The starting design is a 64-residue minibinder that lies against its target, a polyketide cyclase from Myxococcota, using its second helix and the loop just before it.

Target sequence: MLAARYHVYDSAVLDAPIEEAWRELRDIVALLPIVFGDGVKDYRYVDGGSAEKIPSRFEFTLHPSGDKAVEEVVARSETEHSVTYRLLGQVLGIEGYIATYRLRRITTEPGKTFLEWPREFGVAPGHEPEKVVPSVAALTAKEIVAIKEHFANRRRSV

Starting design: GEEELEKLRKKLKKIMFSALDEGKFTDQFIDVMEVIAPILFSDEEKEVYKEVLEETMKEKKKRQ

A model of the two together, with the target as the first chain:
Amino acid sequence: MLAARYHVYDSAVLDAPIEEAWRELRDIVALLPIVFGDGVKDYRYVDGGSAEKIPSRFEFTLHPSGDKAVEEVVARSETEHSVTYRLLGQVLGIEGYIATYRLRRITTEPGKTFLEWPREFGVAPGHEPEKVVPSVAALTAKEIVAIKEHFANRRRSV
Amino acid sequence: GEEELEKLRKKLKKIMFSALDEGKFTDQFIDVMEVIAPILFSDEEKEVYKEVLEETMKEKKKRQ
Repeated sequence: MLAARYHVYDSAVLDAPIEEAWRELRDIVALLPIVFGDGVKDYRYVDGGSAEKIPSRFEFTLHPSGDKAVEEVVARSETEHSVTYRLLGQVLGIEGYIATYRLRRITTEPGKTFLEWPREFGVAPGHEPEKVVPSVAALTAKEIVAIKEHFANRRRSV
Repeated sequence: GEEELEKLRKKLKKIMFSALDEGKFTDQFIDVMEVIAPILFSDEEKEVYKEVLEETMKEKKKRQ
């Protein structure tokens, strides 16, 4: 029997063509400082993982709390511009986490890219879904804004 | 109790001032902390967190 599953979704239009956006976003460990900045530290591939290997294990620490997450890239599609990854164990009441981020072309605006980021997860015993689920949603929204601003800022530097 | 809240205050001050000393008490550090605070803190503890956050933000501005 499966425990309850929760879903969080967010999306944005990025100020870059898809090939440019994918070049930066295909490596999830390189993405961590973009989405979290100084909110994350000690991000690295582990256990023989790399930006190219599938599956590929990586870890990072949430700087303010010291909580460590160990995650695994389980799929990457160069043709669909997507990365699927999952959390090993639990962090901050989040467990059974699996997510995909994916880029889509905007055919009428080839200089822009649609990013979407569905997330699915459970809530560990001893934690309250009414606290955990809104926190994941809020974090997702801030990550999406951070990525959007990253590409927007690069355009301004030209 | 009050003793536990004072322990929390000292812990949070150490975390935030350490980050400030390292140049890492940034908007993104604060954003992550704000997002996870509901999971980390009871209602009483949130008041202590808010106080330490305000104190640290004042100190950052003062150092500028």

The binder's loop residues K24 and T26 meet the target's D38. Along the helix, binder F29, V32 and M33 gather around target P64, while I36, I39 and L40 lie against target L92. Binder V35 rests on the target helix bearing S135 and L139, and binder D31 forms a salt bridge with K142 on that same helix.

Every structure here, and every gain, loss or tie, is a computed estimate rather than a measurement. Each round makes one or more swaps in the binder and compares the result with the incumbent, the best design so far.

## Round 1: position 24

Does K24→Y confer improved recognition of the target? Yes, predicted recognition improves.

In the binder's loop, lysine lies against target D38 and H63 and forms a salt bridge with D38. Tyrosine gives up the bridge but stays against both residues. Its broad ring may make up for the lost charge pair, which is often worth little when exposed to water. The Y24 design becomes the incumbent.

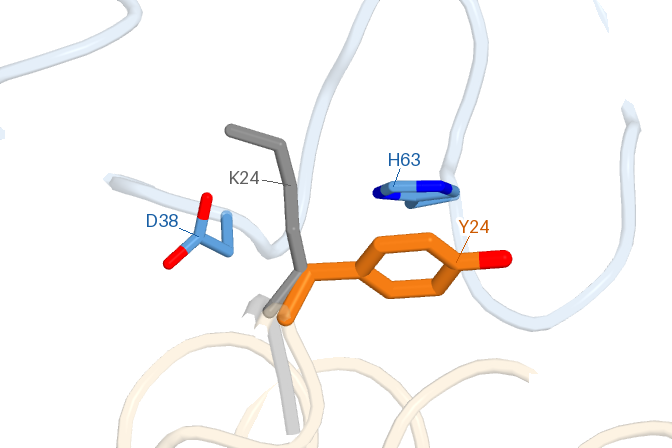
K24→Y beside target D38 and H63, with the old side chain in gray, the new one in orange and the target's residues in blue. Each close-up shows one of several predicted models, with close polar atoms joined by dashes; the text goes by what most predictions agree on, which may be fewer bonds.

## Round 2: position 38

How would P38→V change the interaction with the target? It is predicted to weaken it greatly.

This proline in the binder's second helix only grazes target K131 and S135, yet the valine variant cannot be placed reliably on the target. Such slight contacts do not explain so large a loss. The incumbent keeps P38.

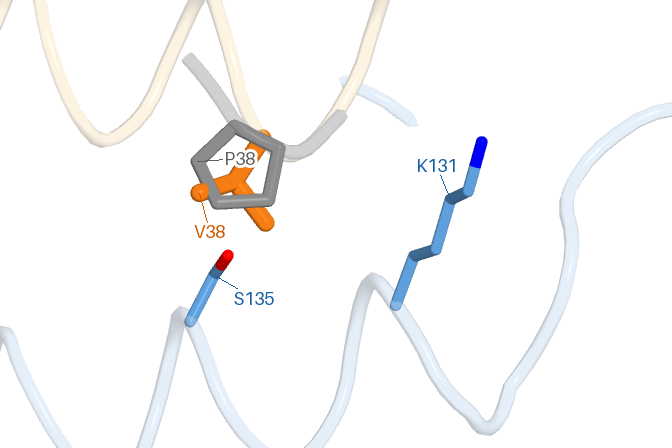
P38→V laid onto the earlier design's pose, near target K131 and S135.

## Round 3: positions 39 and 40

Is the I39→T/L40→Y variant a stronger binder than the incumbent? No, it is predicted to be far weaker.

Late in the second helix, binder I39 touches target L92, V132 and S135, and L40 also leans on L92. With the swaps, no dependable binding arrangement emerges. Both bring a hydroxyl to a largely greasy patch, and tyrosine adds bulk, so either could be responsible. Neither is kept.

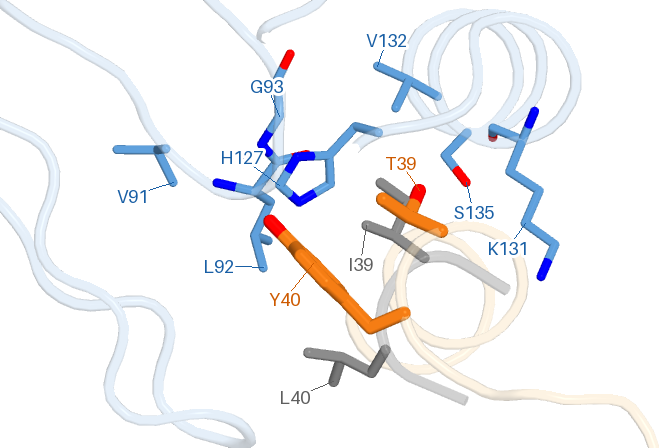
I39→T/L40→Y laid onto the earlier design's pose, with target residues including L92, V132 and S135.

## Round 4: position 39

Does I39→V improve recognition of the target? No, predicted recognition is about the same.

Valine is one carbon shorter than isoleucine but still branched and nonpolar. It holds on to target L92 and V132 and trades S135 for K131. The site seems to allow a little trimming when the chemistry is preserved. With no clear gain, I39 stays.

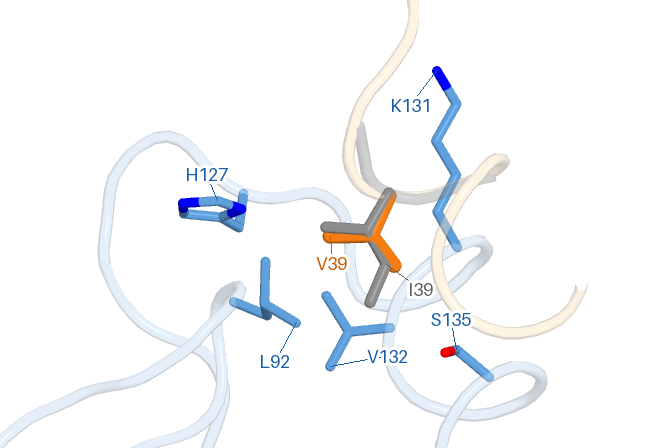
I39→V among target L92, K131, V132 and S135.

## Round 5: positions 31 and 33

What would D31→V/M33→L do to the interaction? The prediction is that it would weaken it sharply.

In the incumbent's second helix, D31 pairs with the positive charge of target K142, and M33 rests on target P64. The variant has no trustworthy placement. Valine cannot form the salt bridge, and leucine is shorter and less flexible than methionine, but their effects cannot be separated here. Both swaps are dropped.

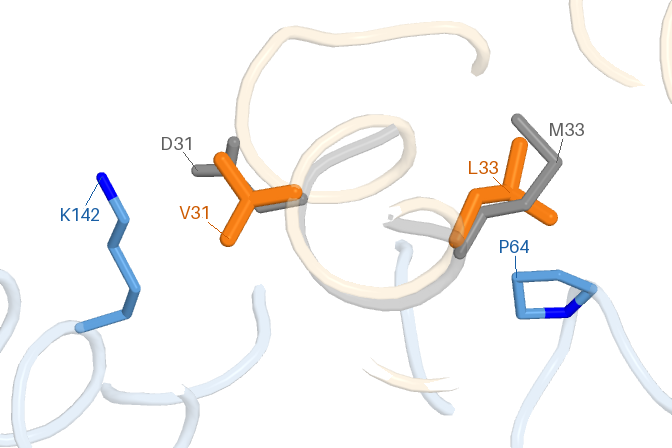
D31→V/M33→L with target K142 and P64.

## Round 6: position 32

Is the V32→Y variant a stronger binder than the incumbent? No, its predicted binding is much weaker.

Binder V32 sits midway along the contact face of the helix, against target F36, G39 and P64. With tyrosine there, the model cannot settle on how the proteins meet. A small side chain lets the helix come close to a glycine and a proline, and a large ring probably has no room. V32 remains.

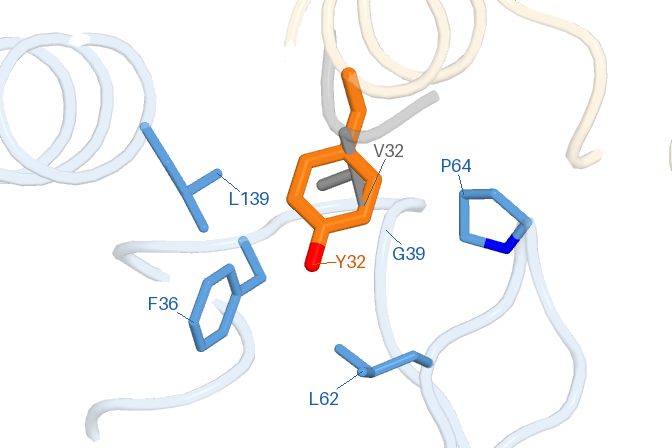
V32→Y surrounded by target F36, G39, L62, P64 and L139.

## Round 7: position 41

Does F41→L confer better recognition of the target? No, recognition is predicted to be essentially unaffected.

Binder position 41 lies in the loop after the second helix, where phenylalanine and leucine alike only brush target K131. Elsewhere, binder I36 picks up a contact with target S65, with no evident benefit. The aromatic ring seems to matter little at this edge of the interface, and the incumbent is unchanged.

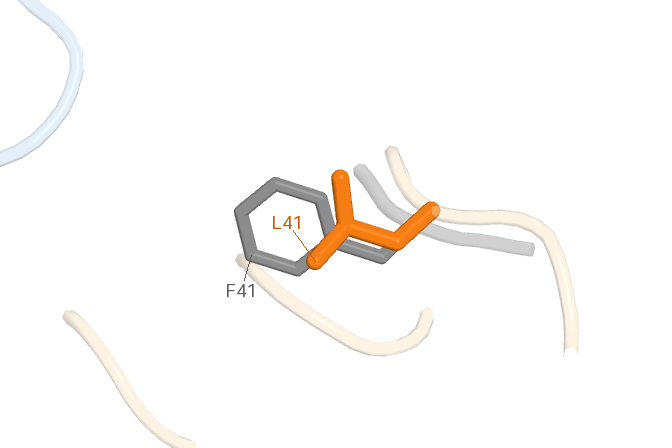
F41→L, with no target residue close enough to be drawn.

## Round 8: positions 28 and 29

How would Q28→Y/F29→R affect the interaction? It would weaken it severely, according to the prediction.

Near the start of the second helix, binder Q28 lies against target F36 and G37, and F29 covers target D38, H63 and P64. The variant finds no convincing fit. Arginine might seem a good partner for D38, but it removes the ring that covers H63 and P64, while tyrosine may crowd the target at position 28. Either could do the damage, and both are discarded.

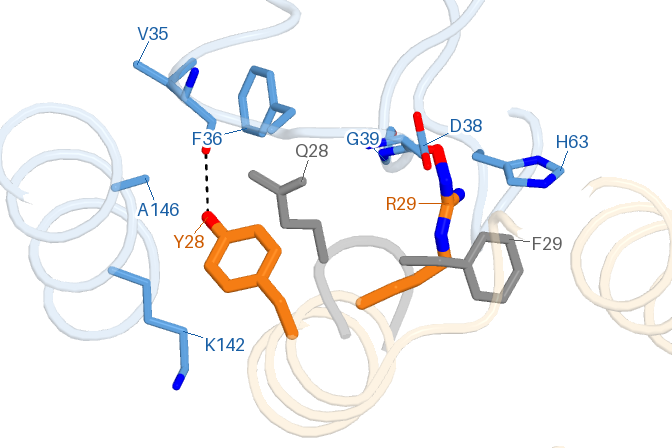
Q28→Y/F29→R with target residues including F36, D38, G39 and H63.

## Round 9: positions 24 and 29

Does the Y24→F/F29→L variant bind more strongly than the incumbent? No, it is expected to bind far more weakly.

Binder Y24 and F29 both touch target D38 and H63, with F29 also reaching P64. The swaps look mild, removing a hydroxyl from one and the aromatic ring from the other, yet the variant's position on the target becomes uncertain. Leucine may cover this surface less well than a flat ring, though the lost hydroxyl could matter too. Y24 and F29 stay.

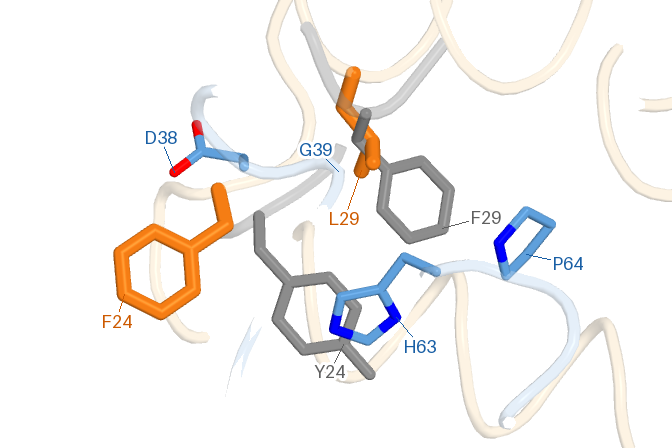
Y24→F/F29→L beside target D38, G39, H63 and P64.

## Round 10: position 40

Does L40→F improve recognition of the target? No, predicted recognition worsens greatly.

Binder L40 meets target L92 at the end of the helix, leucine against leucine. Phenylalanine is also nonpolar, but yields no reliable complex. This suggests a limit on size or shape, which would also fit the loss in round 3, when tyrosine occupied this position. L40 is retained.

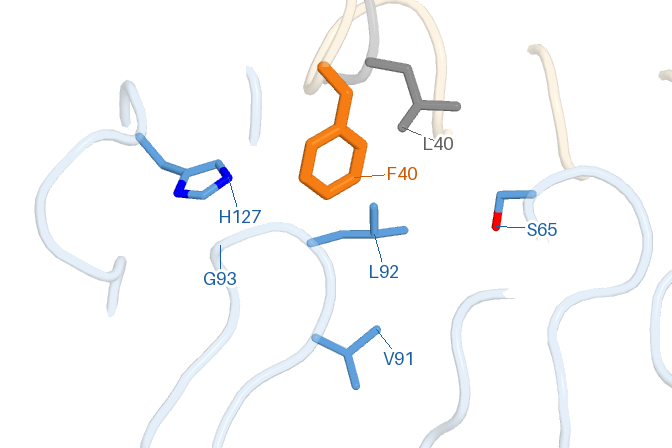
L40→F laid onto the earlier design's pose, near target S65, V91, L92 and H127.

## Round 11: position 33

How would M33→Y change the interaction with the target? In the model, it would weaken it drastically.

The flexible, nonpolar side chain of binder M33 lies on the ring of target P64. With tyrosine, the binder's placement is in doubt, so no new contacts can be read. The stiff ring or its polar hydroxyl could be the obstacle, and this swap alone cannot say which. M33 stays.

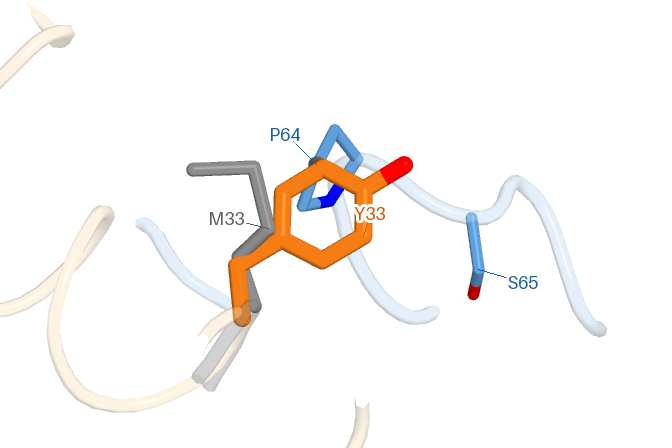
M33→Y next to target P64 and S65.

## Round 12: positions 29 and 35

Is the F29→H/V35→Y variant a stronger binder than the incumbent? No, it is computed to be far weaker.

Binder F29 covers target D38, H63 and P64. V35 nestles against target S135, A138, L139 and K142, and makes a backbone hydrogen bond to S135. The variant cannot be positioned with any certainty. Histidine offers a smaller, more polar ring, and tyrosine may be too large for the valine's niche. The loss cannot be assigned to one swap, and neither goes forward.

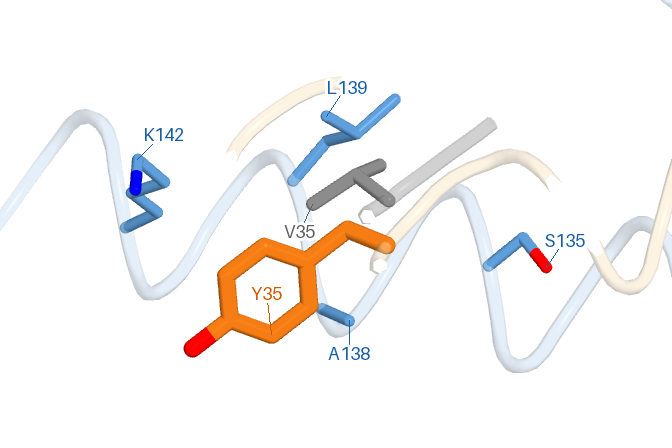
V35→Y against target S135, A138, L139 and K142.

## Round 13: position 35

Does V35→T confer improved recognition of the target? No, recognition becomes much worse in the prediction.

Threonine has nearly valine's shape, with a hydroxyl in place of one methyl group. Even so, the fit against target S135, A138, L139 and K142 gives way to an unresolved arrangement. Since size hardly changes, the likely cost is burying a polar group near A138 and L139. The binder keeps V35.

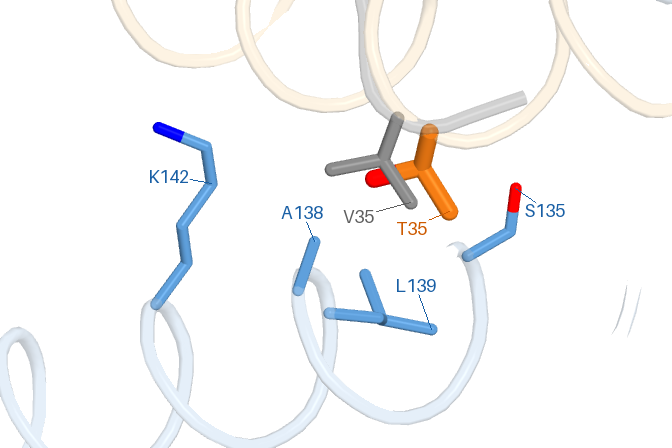
V35→T laid onto the earlier design's pose, by target S135, A138, L139 and K142.

## Round 14: position 33

What would M33→F do to the interaction with the target? It is predicted to strengthen it.

Phenylalanine rests on target P64 as methionine did, and binder L40 gains a contact with target S65. Aromatic faces often stack well on proline, which may explain the gain. Tyrosine in round 11 differs only by its hydroxyl, so that group's polarity or extra length now looks like the obstacle. F33 joins Y24 in the new incumbent.

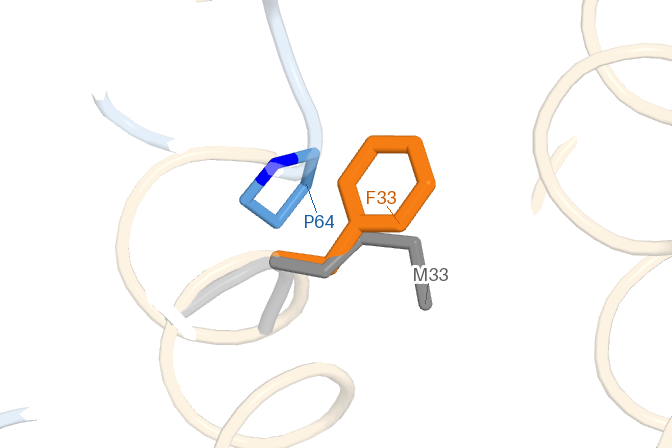
M33→F against target P64.

## Round 15: positions 31 and 35

Is the D31→N/V35→T variant a stronger binder than the incumbent? No, the prediction makes it much weaker.

Asparagine removes the charge that binder D31 offers target K142, and threonine again puts a hydroxyl where V35 meets target A138 and L139. No credible complex results. V35→T was already very costly alone, so this round says little about the salt bridge itself. Both swaps are set aside.

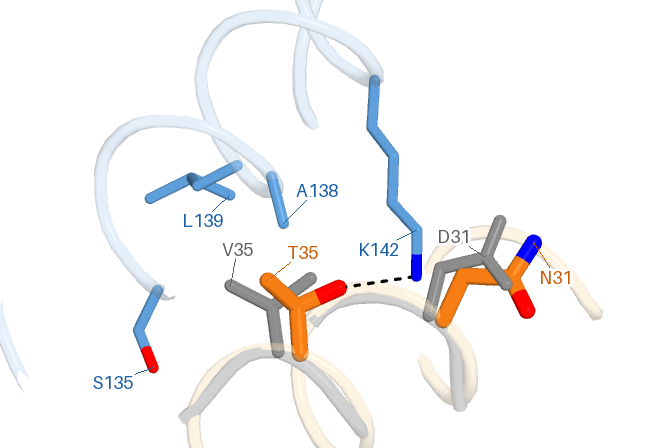
D31→N/V35→T with target S135, A138, L139 and K142.

## Round 16: positions 24 and 38

Does Y24→K/P38→N confer improved recognition of the target? Yes, the model predicts better recognition.

Lysine still touches target D38 and H63 and restores the salt bridge to D38. Binder N38, like the proline before it, only skims target K131 and S135. Other contacts shift: binder I15, in the first helix, reaches target P64, and binder Q28 gains hydrogen bonds to the backbone of target I34 and V35. Meanwhile binder T26 loses its hydrogen bond to D38, and binder V35 loses its backbone bond to S135 and its contact with A138.

These shifts suggest that the binder reseats slightly. It is tempting to credit asparagine, since lysine trailed tyrosine in round 1, but N38 is never tried alone and the rest of the binder has changed since then. Both swaps enter the incumbent.

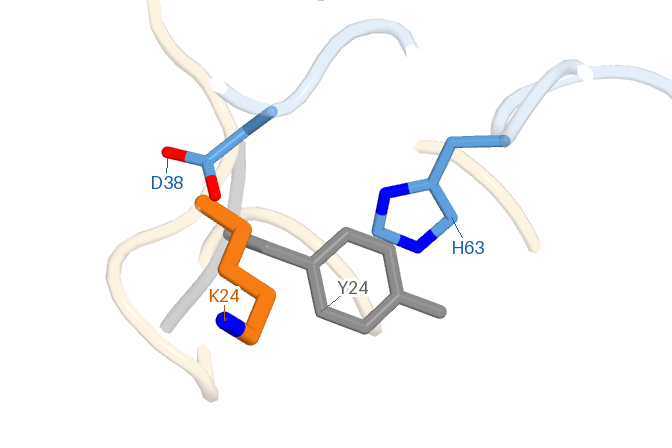
Y24→K beside target D38 and H63.

## Round 17: positions 29 and 33

How would F29→E/F33→Y change the interaction with the target? It is expected to weaken it greatly.

Both binder phenylalanines lie on target P64, and F29 also touches D38 and H63. The variant has no well-defined seat on the target. Glutamate would put a negative charge beside the negative D38, and tyrosine at 33 has already fared badly alone, so either may suffice. The incumbent stands.

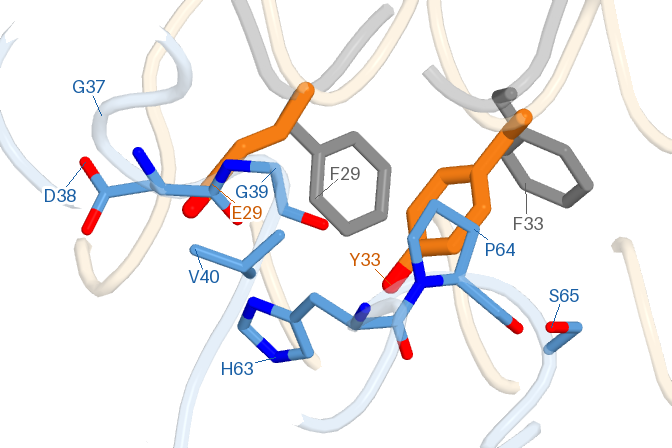
F29→E/F33→Y laid onto the earlier design's pose, with target residues including D38, H63, P64 and S65.

## What this target wants

The best design overall comes from round 16. With lysine back at position 24, it differs from the start only by M33→F/P38→N. Its predicted binding is far better than the starting design's, and its interface is modelled with confidence.

Final design: GEEELEKLRKKLKKIMFSALDEGKFTDQFIDVFEVIANILFSDEEKEVYKEVLEETMKEKKKRQ

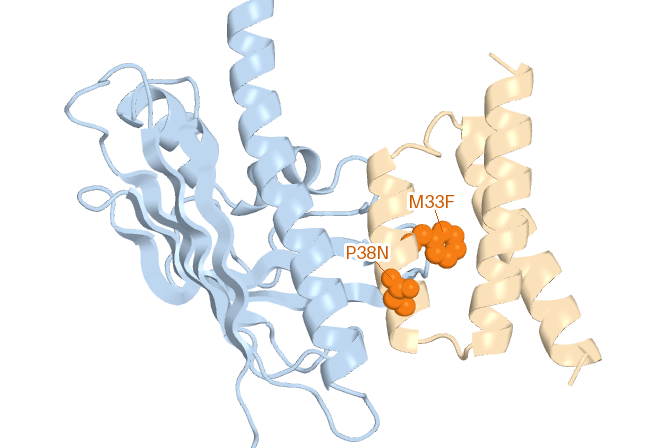
The whole final complex, with the target in pale blue, the binder in pale orange and the side chains that differ from the start as orange spheres.

The predictions favor a closely fitted, mostly nonpolar face on the binder's second helix. Around target P64, they favor phenylalanine at binder positions 29 and 33 and a small valine at 32, supported by I15 and I36. Every replacement of F29 fares badly, though always alongside another swap. Toward target L92, V132 and L139, they favor aliphatic side chains: valine at 35, isoleucine at 36, isoleucine or valine at 39, and leucine at 40.

Polar contacts border this face. The best model has binder Q28 hydrogen bonding to the target's backbone, D31 paired with target K142 and K24 paired with target D38. The first two are never tested alone, and tyrosine also serves at 24. At the fringe, position 41 accepts phenylalanine or leucine, and asparagine at 38 belongs to the best design.

The predictions argue against large rings at 32 and 40, hydroxyl-bearing side chains at 33 and 35, and valine at 38. Along this helix, a single added hydroxyl can be enough to undo the modelled fit.